The target is Exonuclease RNase T and DNA polymerase III, from Methanosalsum.

Target sequence: MGNGVICLDVETTGLHSTDEILQLAIIDDLGDILFYDYFKPLTKKVWPEAQKIHGISPPMVQDKKSICFHKPKIEDILRKSDTVVGYNIINYDLKFLHSSGITIPEMTVYDVMLEFADICGEWSEYYQNNKWQKLCTCAEYYGYPHLENLHDSMEDTRATLYCYKIMSSKSSDNL

Starting binder: MSSSLSSSSGRLPSSEEIRRLFRAYISGGSSLSPEERELLEKIFGFAALLKRMDPEEAEEYLERER

Backbone model:
Amino acid sequence: MGNGVICLDVETTGLHSTDEILQLAIIDDLGDILFYDYFKPLTKKVWPEAQKIHGISPPMVQDKKSICFHKPKIEDILRKSDTVVGYNIINYDLKFLHSSGITIPEMTVYDVMLEFADICGEWSEYYQNNKWQKLCTCAEYYGYPHLENLHDSMEDTRATLYCYKIMSSKSSDNL
Amino acid sequence: MSSSLSSSSGRLPSSEEIRRLFRAYISGGSSLSPEERELLEKIFGFAALLKRMDPEEAEEYLERER
Repeated sequence: MGNGVICLDVETTGLHSTDEILQLAIIDDLGDILFYDYFKPLTKKVWPEAQKIHGISPPMVQDKKSICFHKPKIEDILRKSDTVVGYNIINYDLKFLHSSGITIPEMTVYDVMLEFADICGEWSEYYQNNKWQKLCTCAEYYGYPHLENLHDSMEDTRATLYCYKIMSSKSSDNL
Repeated sequence: MSSSLSSSSGRLPSSEEIRRLFRAYISGGSSLSPEERELLEKIFGFAALLKRMDPEEAEEYLERER
């Protein structure tokens, strides 16, 4: 099962609190799939703007179980992990998991976007913050070999884990 | 933390502030003010779009969706 590190990504029907998770990917630090499935939303029937971004259509999830059905398995994976990694995971993925009724245990949360923004140090007067960078910029910076595949949720998860491994080894130990 | 993604300011919370708000949120959120909860919701979608687009593109997308 890896060294207690997991990396995850969700896709949703949209960006509002009333939106729902459509897909969850979880991999361990070796890149092995711990969870990868779609969910049928409880209330949303169509999501044309989100579909343009992630390509998940209503027919793709029509016969899937709800996330509630998968709750025990998802929570078991989280409970067995020490660190959860993601790209903007704090503000998006974990928020949606929590609002979907998934218990998030006490664990270390590593947000690759936030850490990369500080590594770049590109101050924005508009944001009054170091500029948050898109995933493909981070992946390209560290030399991820499959940049052309980054519009896919599992590939995004793998690219995020790749960046994490390089970033975390440098921050704790430059050996 | 009162910064927001509103068209008037565009301010983003610091990484330190986001980490603090997240820890409060997963602990049940009892220490979060209503304003802090609203801030977390407003930046959720912006950040998700950064998996695929630049911040400027993400702001344009959010304006069209709303």

Nothing here has been measured: every structure and outcome is a computed prediction.

## Candidate 1: R52Q

In the binder's second helix, Arg52 forms salt bridges with target Glu11 and Asp156, hydrogen-bonds to the Ile53 backbone and touches His151. What does R52Q do to binding?

Predicted binding is essentially unaltered. Gln52 gives up the salt bridges but stays against target Ile53 and hydrogen-bonds to His151, which may compensate. The starting design remains the running best.

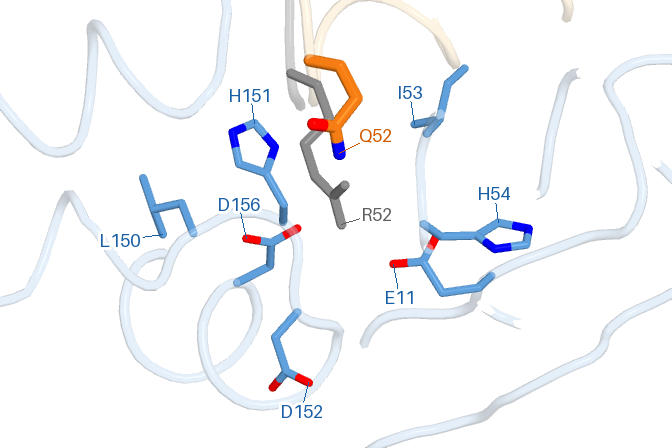
R52Q, with the old side chain gray, the new one orange, and target residues including Glu11, Ile53, His151 and Asp156 blue. Only one of the repeated predictions is pictured each time, with dashes for its possible hydrogen bonds; some don't hold up in repeat predictions, and the text doesn't count them.

## Candidate 2: K51E/E59M

Binder Lys51 pairs with target Asp9 and Asp93, while binder Glu59 hydrogen-bonds to target Tyr127. Could K51E/E59M cost the binder some of its predicted grip?

Yes, the modelled grip loosens, and the binder cannot be placed reliably. A negative charge beside the aspartates is a plausible cause, though E59M may contribute.

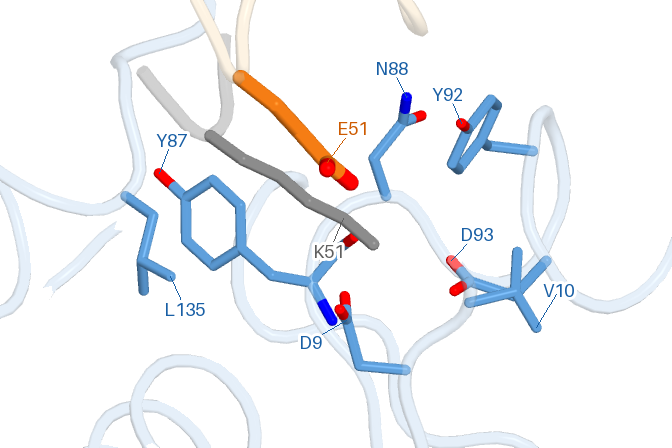
K51E beside target Asp9, Tyr87, Tyr92 and Asp93.

## Candidate 3: F22I/E56H

Phe22, in the binder's first helix, rests on target Ile90, Leu94 and Val109; binder Glu56 only grazes target Tyr127. Would F22I/E56H make a stronger or a weaker candidate?

Much weaker, the prediction suggests, with no dependable bound structure to inspect. Isoleucine may cover this hydrophobic patch less fully than an aromatic ring, but the two substitutions cannot be separated.

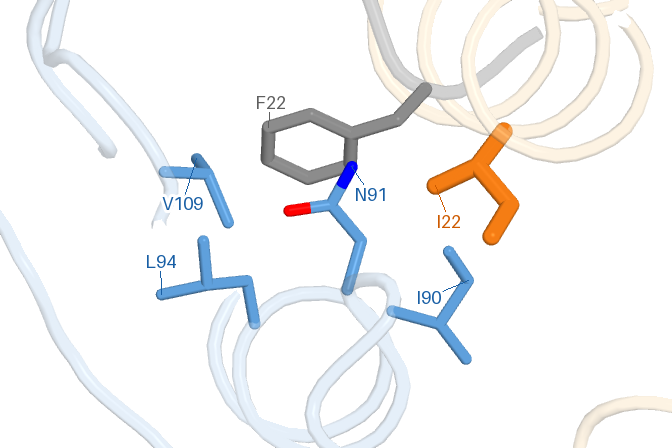
F22I against target Ile90, Asn91, Leu94 and Val109.

## Candidate 4: Y25I/M53E

Binder Tyr25 lies against target Lys95 and His98, and Met53, in a binder loop, brushes target Ile53 and Lys134. Would Y25I/M53E make the binder better?

Probably not; it is predicted to be worse, and its placement becomes uncertain. Losing tyrosine's broad face could be responsible, as could the added charge at position 53.

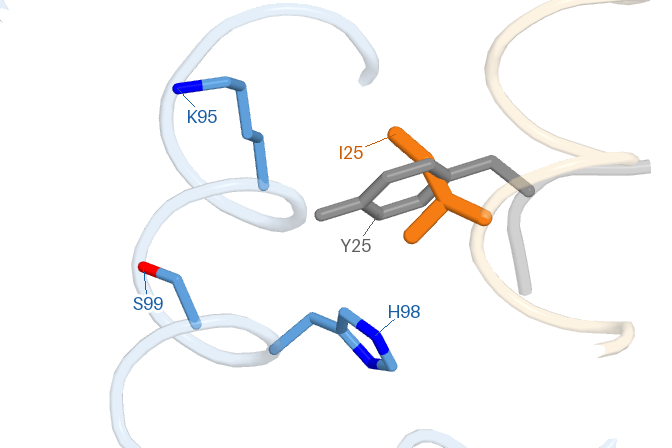
Y25I near target Lys95, His98 and Ser99.

## Candidate 5: L50A

Leu50, in the binder's second helix, contacts target Met113 and Trp132 and shares a backbone hydrogen bond with Leu135. How does L50A affect binding?

The computed effect is neutral, and the substitution is not kept. Ala50 only skims the target, and some contacts elsewhere disappear, so leucine's bulk seems dispensable here.

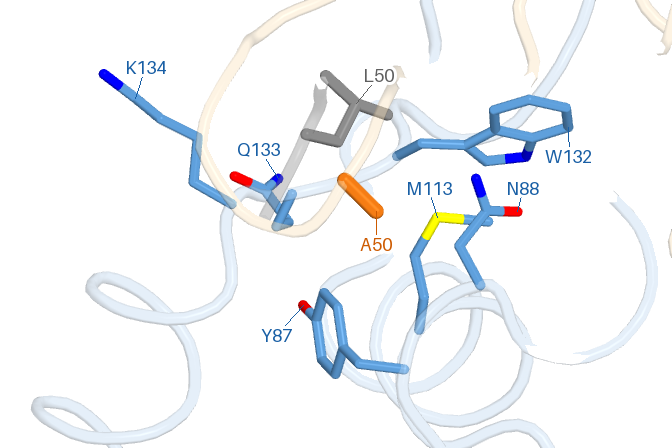
L50A among target Met113, Trp132, Gln133 and Lys134.

## Candidate 6: L40Y/A48W

In the same binder helix, Leu40 scarcely reaches target Asn91, and Ala48 sits against target Tyr92. Could L40Y/A48W loosen the modelled grip?

No, it is predicted to stay about as before. Tyr40 meets target Lys95, while Trp48 hydrogen-bonds to target Glu11 and spreads across Leu15, Ala50, Ile53, His54 and Tyr92. Losses elsewhere, including binder Phe44's contact with target Asn91, may offset these gains. Neither substitution is carried forward.

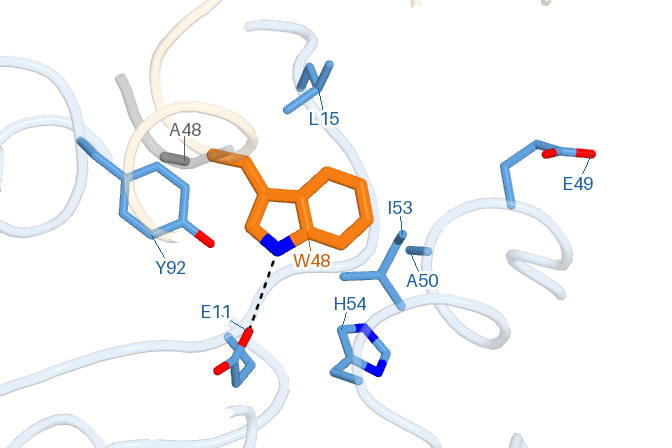
A48W with target Glu11, Leu15, Ile53, His54 and Tyr92.

## Candidate 7: E41D

Binder Glu41, also in the second helix, makes only glancing contact with target Ser17. Would E41D be a stronger or a weaker candidate?

Neither; it seems equivalent in the prediction. Asp41 keeps the charge and has no lasting contact with the target, suggesting a peripheral position. The starting design is still the running best.

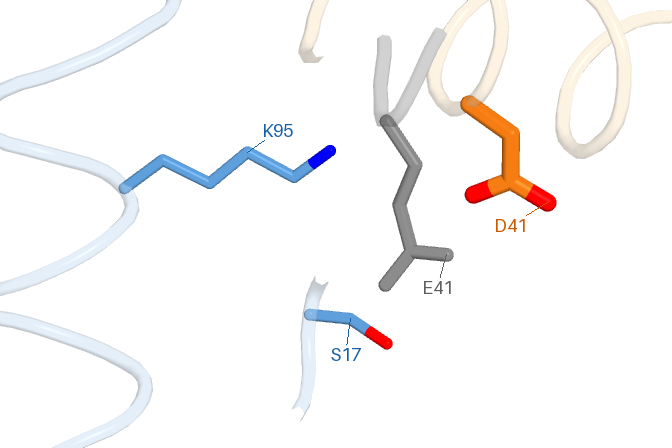
E41D with target Ser17 and Lys95.

## Candidate 8: P55F

Pro55 begins the binder's third helix, touching target Tyr127 and Lys131. Would P55F improve the binder?

Probably, yes: the predicted gain is large, and this becomes the running best. Phe55 keeps those partners and adds target Ser124 and Trp132. Its ring likely fills out the contact with this aromatic-rich loop better than compact proline can. Contacts also shift elsewhere, with binder Arg23 gaining a hydrogen bond to the backbone of target Pro105.

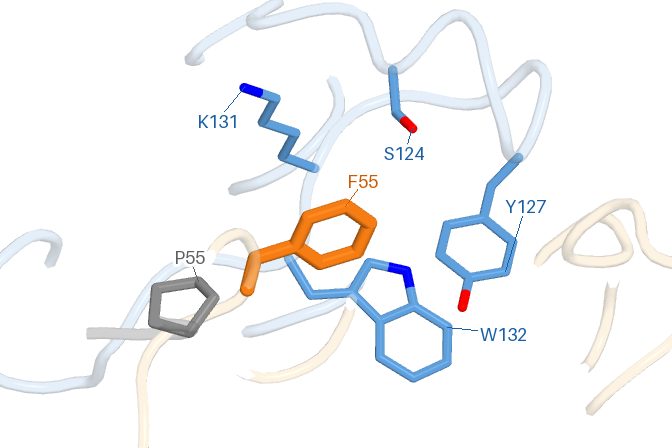
P55F beside target Ser124, Tyr127, Lys131 and Trp132.

## Candidate 9: R19H/E59D

In the running best, binder Arg19 touches target Ile90, hydrogen-bonds to the Val109 backbone and forms a salt bridge with Glu115. Binder Glu59 leans on target Tyr127. What is the effect of R19H/E59D?

Predicted binding improves, and both substitutions join the running best. His19 loses the salt bridge but keeps the other interactions, and Asp59 adds a hydrogen bond to target Tyr127. The shorter acid may position that bond well, although either substitution could account for the gain.

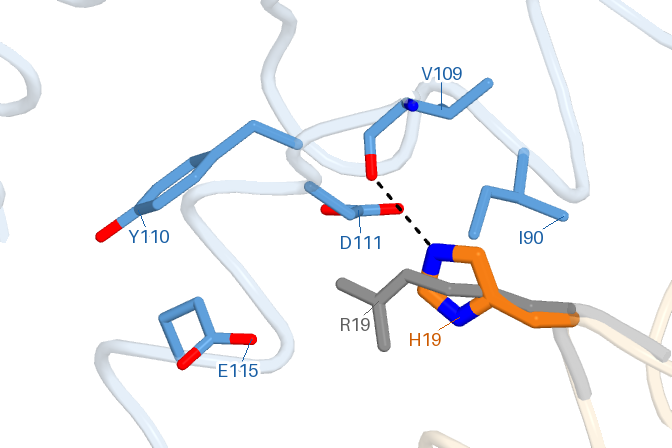
R19H near target Ile90, Val109 and Glu115.

## Candidate 10: L12F

Leu12, in the binder's opening loop, nestles against target Tyr127, Asn129 and Trp132, with backbone hydrogen bonds to Tyr127 and Asn129. Could L12F weaken the predicted hold?

No, the computed hold is much the same. Phe12 touches the same residues but loses the bond to target Asn129. The larger ring apparently adds little here, and leucine stays.

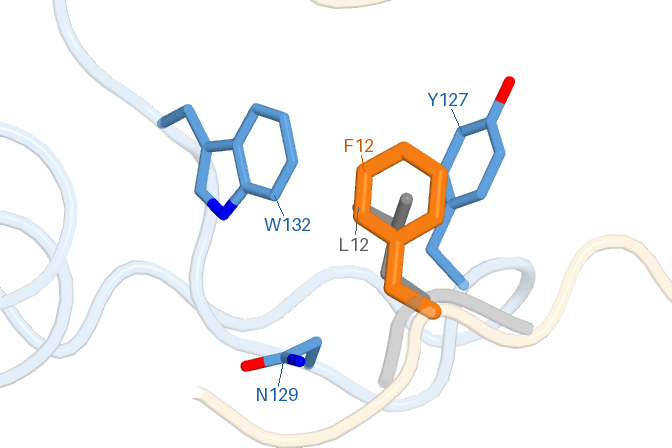
L12F against target Tyr127, Asn129 and Trp132.

## Candidate 11: L12F/S14D

Binder Leu12 lies along that same target loop, while binder Ser14 just brushes target Asn129. Would L12F/S14D together be stronger or weaker?

Neither, by the prediction, so the running best stands. Phe12 reproduces leucine's contacts, this time including the bond to target Asn129. Asp14 remains at the margin, where its charge probably matters little.

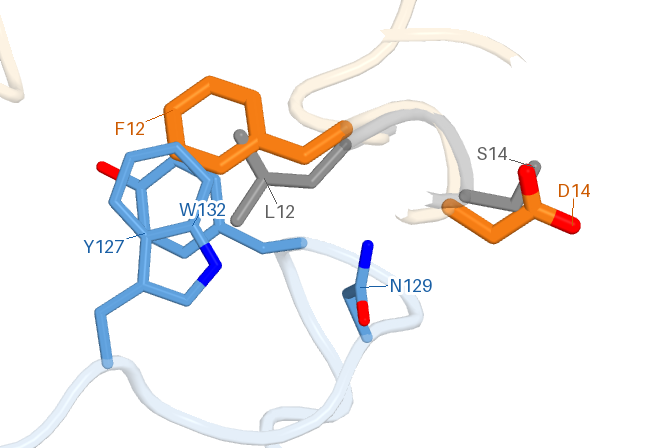
L12F/S14D alongside target Tyr127, Asn129 and Trp132.

## Candidate 12: A47H

Ala47, in the binder's second helix, sits against target Asn91 and hydrogen-bonds through its backbone to Asn88. Would A47H make a better binder?

Probably not; the prediction is far worse and yields no trustworthy bound arrangement. A small side chain likely lets the helix approach closely enough for that backbone bond, and histidine's rigid ring may get in the way.

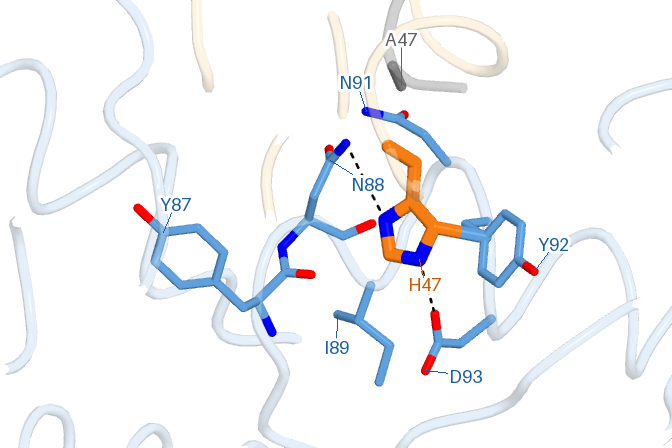
A47H among target Asn88, Asn91 and Tyr92.

## Candidate 13: S15N/I43A

Ser15, in the binder's first helix, touches target Leu114, and Ile43, in its second, contacts target Asn91. How does S15N/I43A change binding?

Binding is predicted to improve, making this the running best. Asn15 stays against target Leu114 and adds hydrogen bonds to its backbone and to Asp118, while Ala43 only grazes target Asn91 and Trp132. Asparagine's longer polar reach is an appealing explanation, but neither substitution is tested alone.

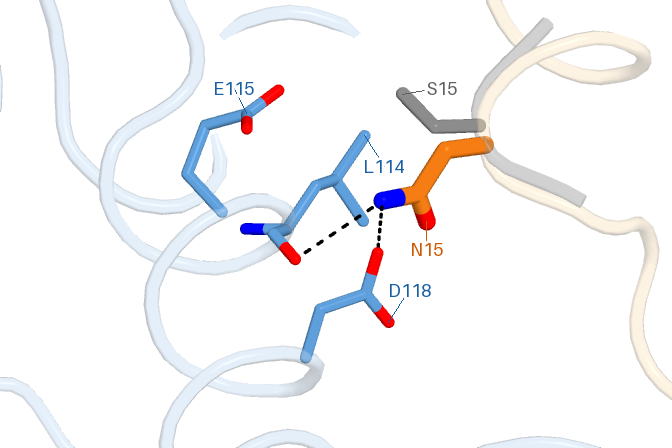
S15N beside target Leu114, Glu115 and Asp118.

## Candidate 14: R11A/L50Y

Binder Arg11 touches target Gln128, and binder Leu50 rests on target Trp132. Could R11A/L50Y cost some predicted grip?

Yes, the modelled grip loosens sharply. Ala11 still meets target Gln128, but Tyr50 makes only faint contact around Trp132, and binder Phe55 loses target Ser124 and Trp132. Since alanine was tolerated at position 50, excess bulk may be the trouble, though removing Arg11 could also matter.

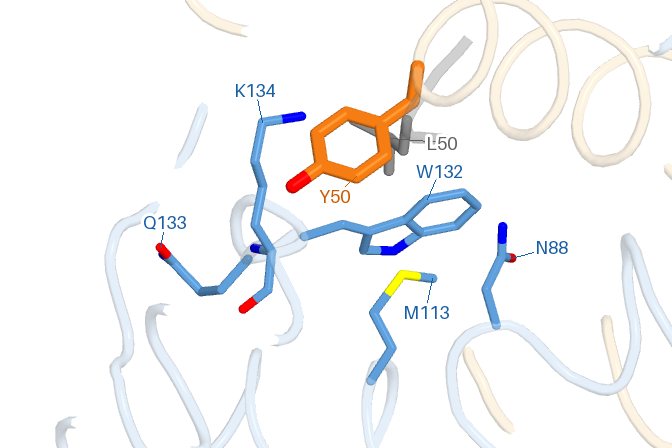
L50Y near target Met113, Trp132, Gln133 and Lys134.

## Candidate 15: H19R/F55P

Binder His19 contacts target Ile90 and Val109, while binder Phe55 spans target Ser124, Tyr127, Lys131 and Trp132. Would H19R/F55P, restoring both starting residues, be stronger or weaker?

Far weaker, it seems from the prediction. Arg19 recovers its salt bridge with target Glu115, but Pro55 retains only target Lys131. Given the large effect of P55F alone, losing the ring is probably the main cause.

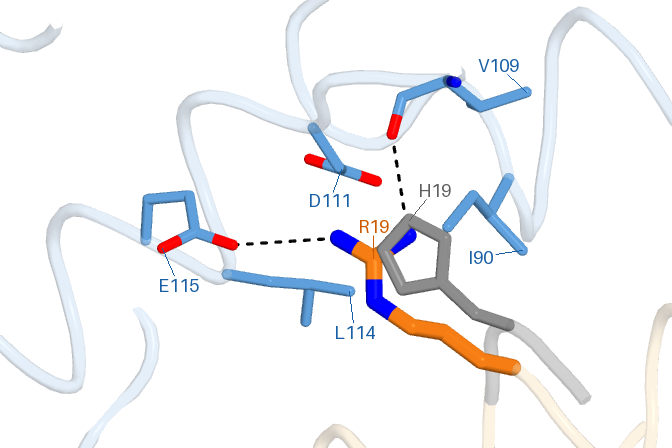
H19R with target Ile90, Val109 and Glu115.

## Candidate 16: A47R/F55M

Binder Ala47 meets target Asn88 and Asn91, and binder Phe55 covers the target loop from Ser124 to Trp132. Would A47R/F55M make the binder better?

Probably not; its computed binding looks far worse. Arg47 keeps the backbone bond to target Asn88 but trades Asn91 for Leu15 and Tyr92. Met55 keeps all of phenylalanine's partners except target Ser124. These modest changes do not explain so large a drop; crowding at 47 and the missing ring at 55 are both possible causes.

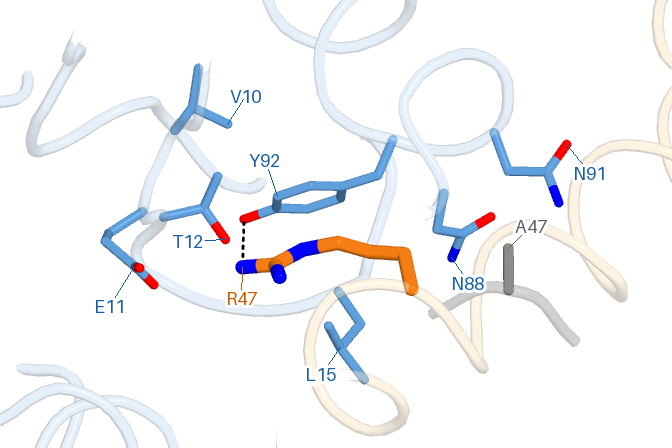
A47R among target Leu15, Asn88, Asn91 and Tyr92.

## What the target wants from a binder

The overall best is candidate 13, which carries S15N/R19H/I43A/P55F/E59D. It is predicted to be far better than the start, and its interface is modelled with confidence.

Final binder: MSSSLSSSSGRLPSNEEIHRLFRAYISGGSSLSPEERELLEKAFGFAALLKRMDFEEADEYLERER

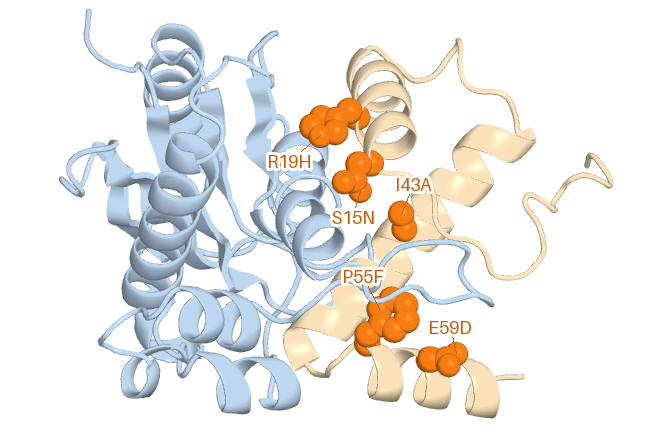
The final complex, with the target pale blue, the binder pale orange and side chains that differ from the start as orange spheres.

The predictions most clearly favor an aromatic ring at binder position 55, facing the target loop that holds Tyr127 and Trp132. Binder Leu12, Ile18, Phe46 and Asp59 engage the same loop, with phenylalanine serving about as well at 12. Along the binder's first helix, the favored design keeps hydrophobic Phe22 against target Ile90 and Leu94, and Tyr25 against target His98. It also has hydrogen-bonding side chains at 15 and 59, histidine at 19 and alanine at 43. The evidence for these, as for Phe22 and Tyr25, comes from paired substitutions.

In the binder's second helix, the predictions favor a small residue at 47 and tolerate the changes tried at 40, 41, 48 and 52, where extra contacts bring no clear benefit. They argue most directly against histidine at 47 and proline at 55. More tentatively, they also disfavor an acid at 51, tyrosine at 50, and isoleucine in place of the rings at 22 and 25.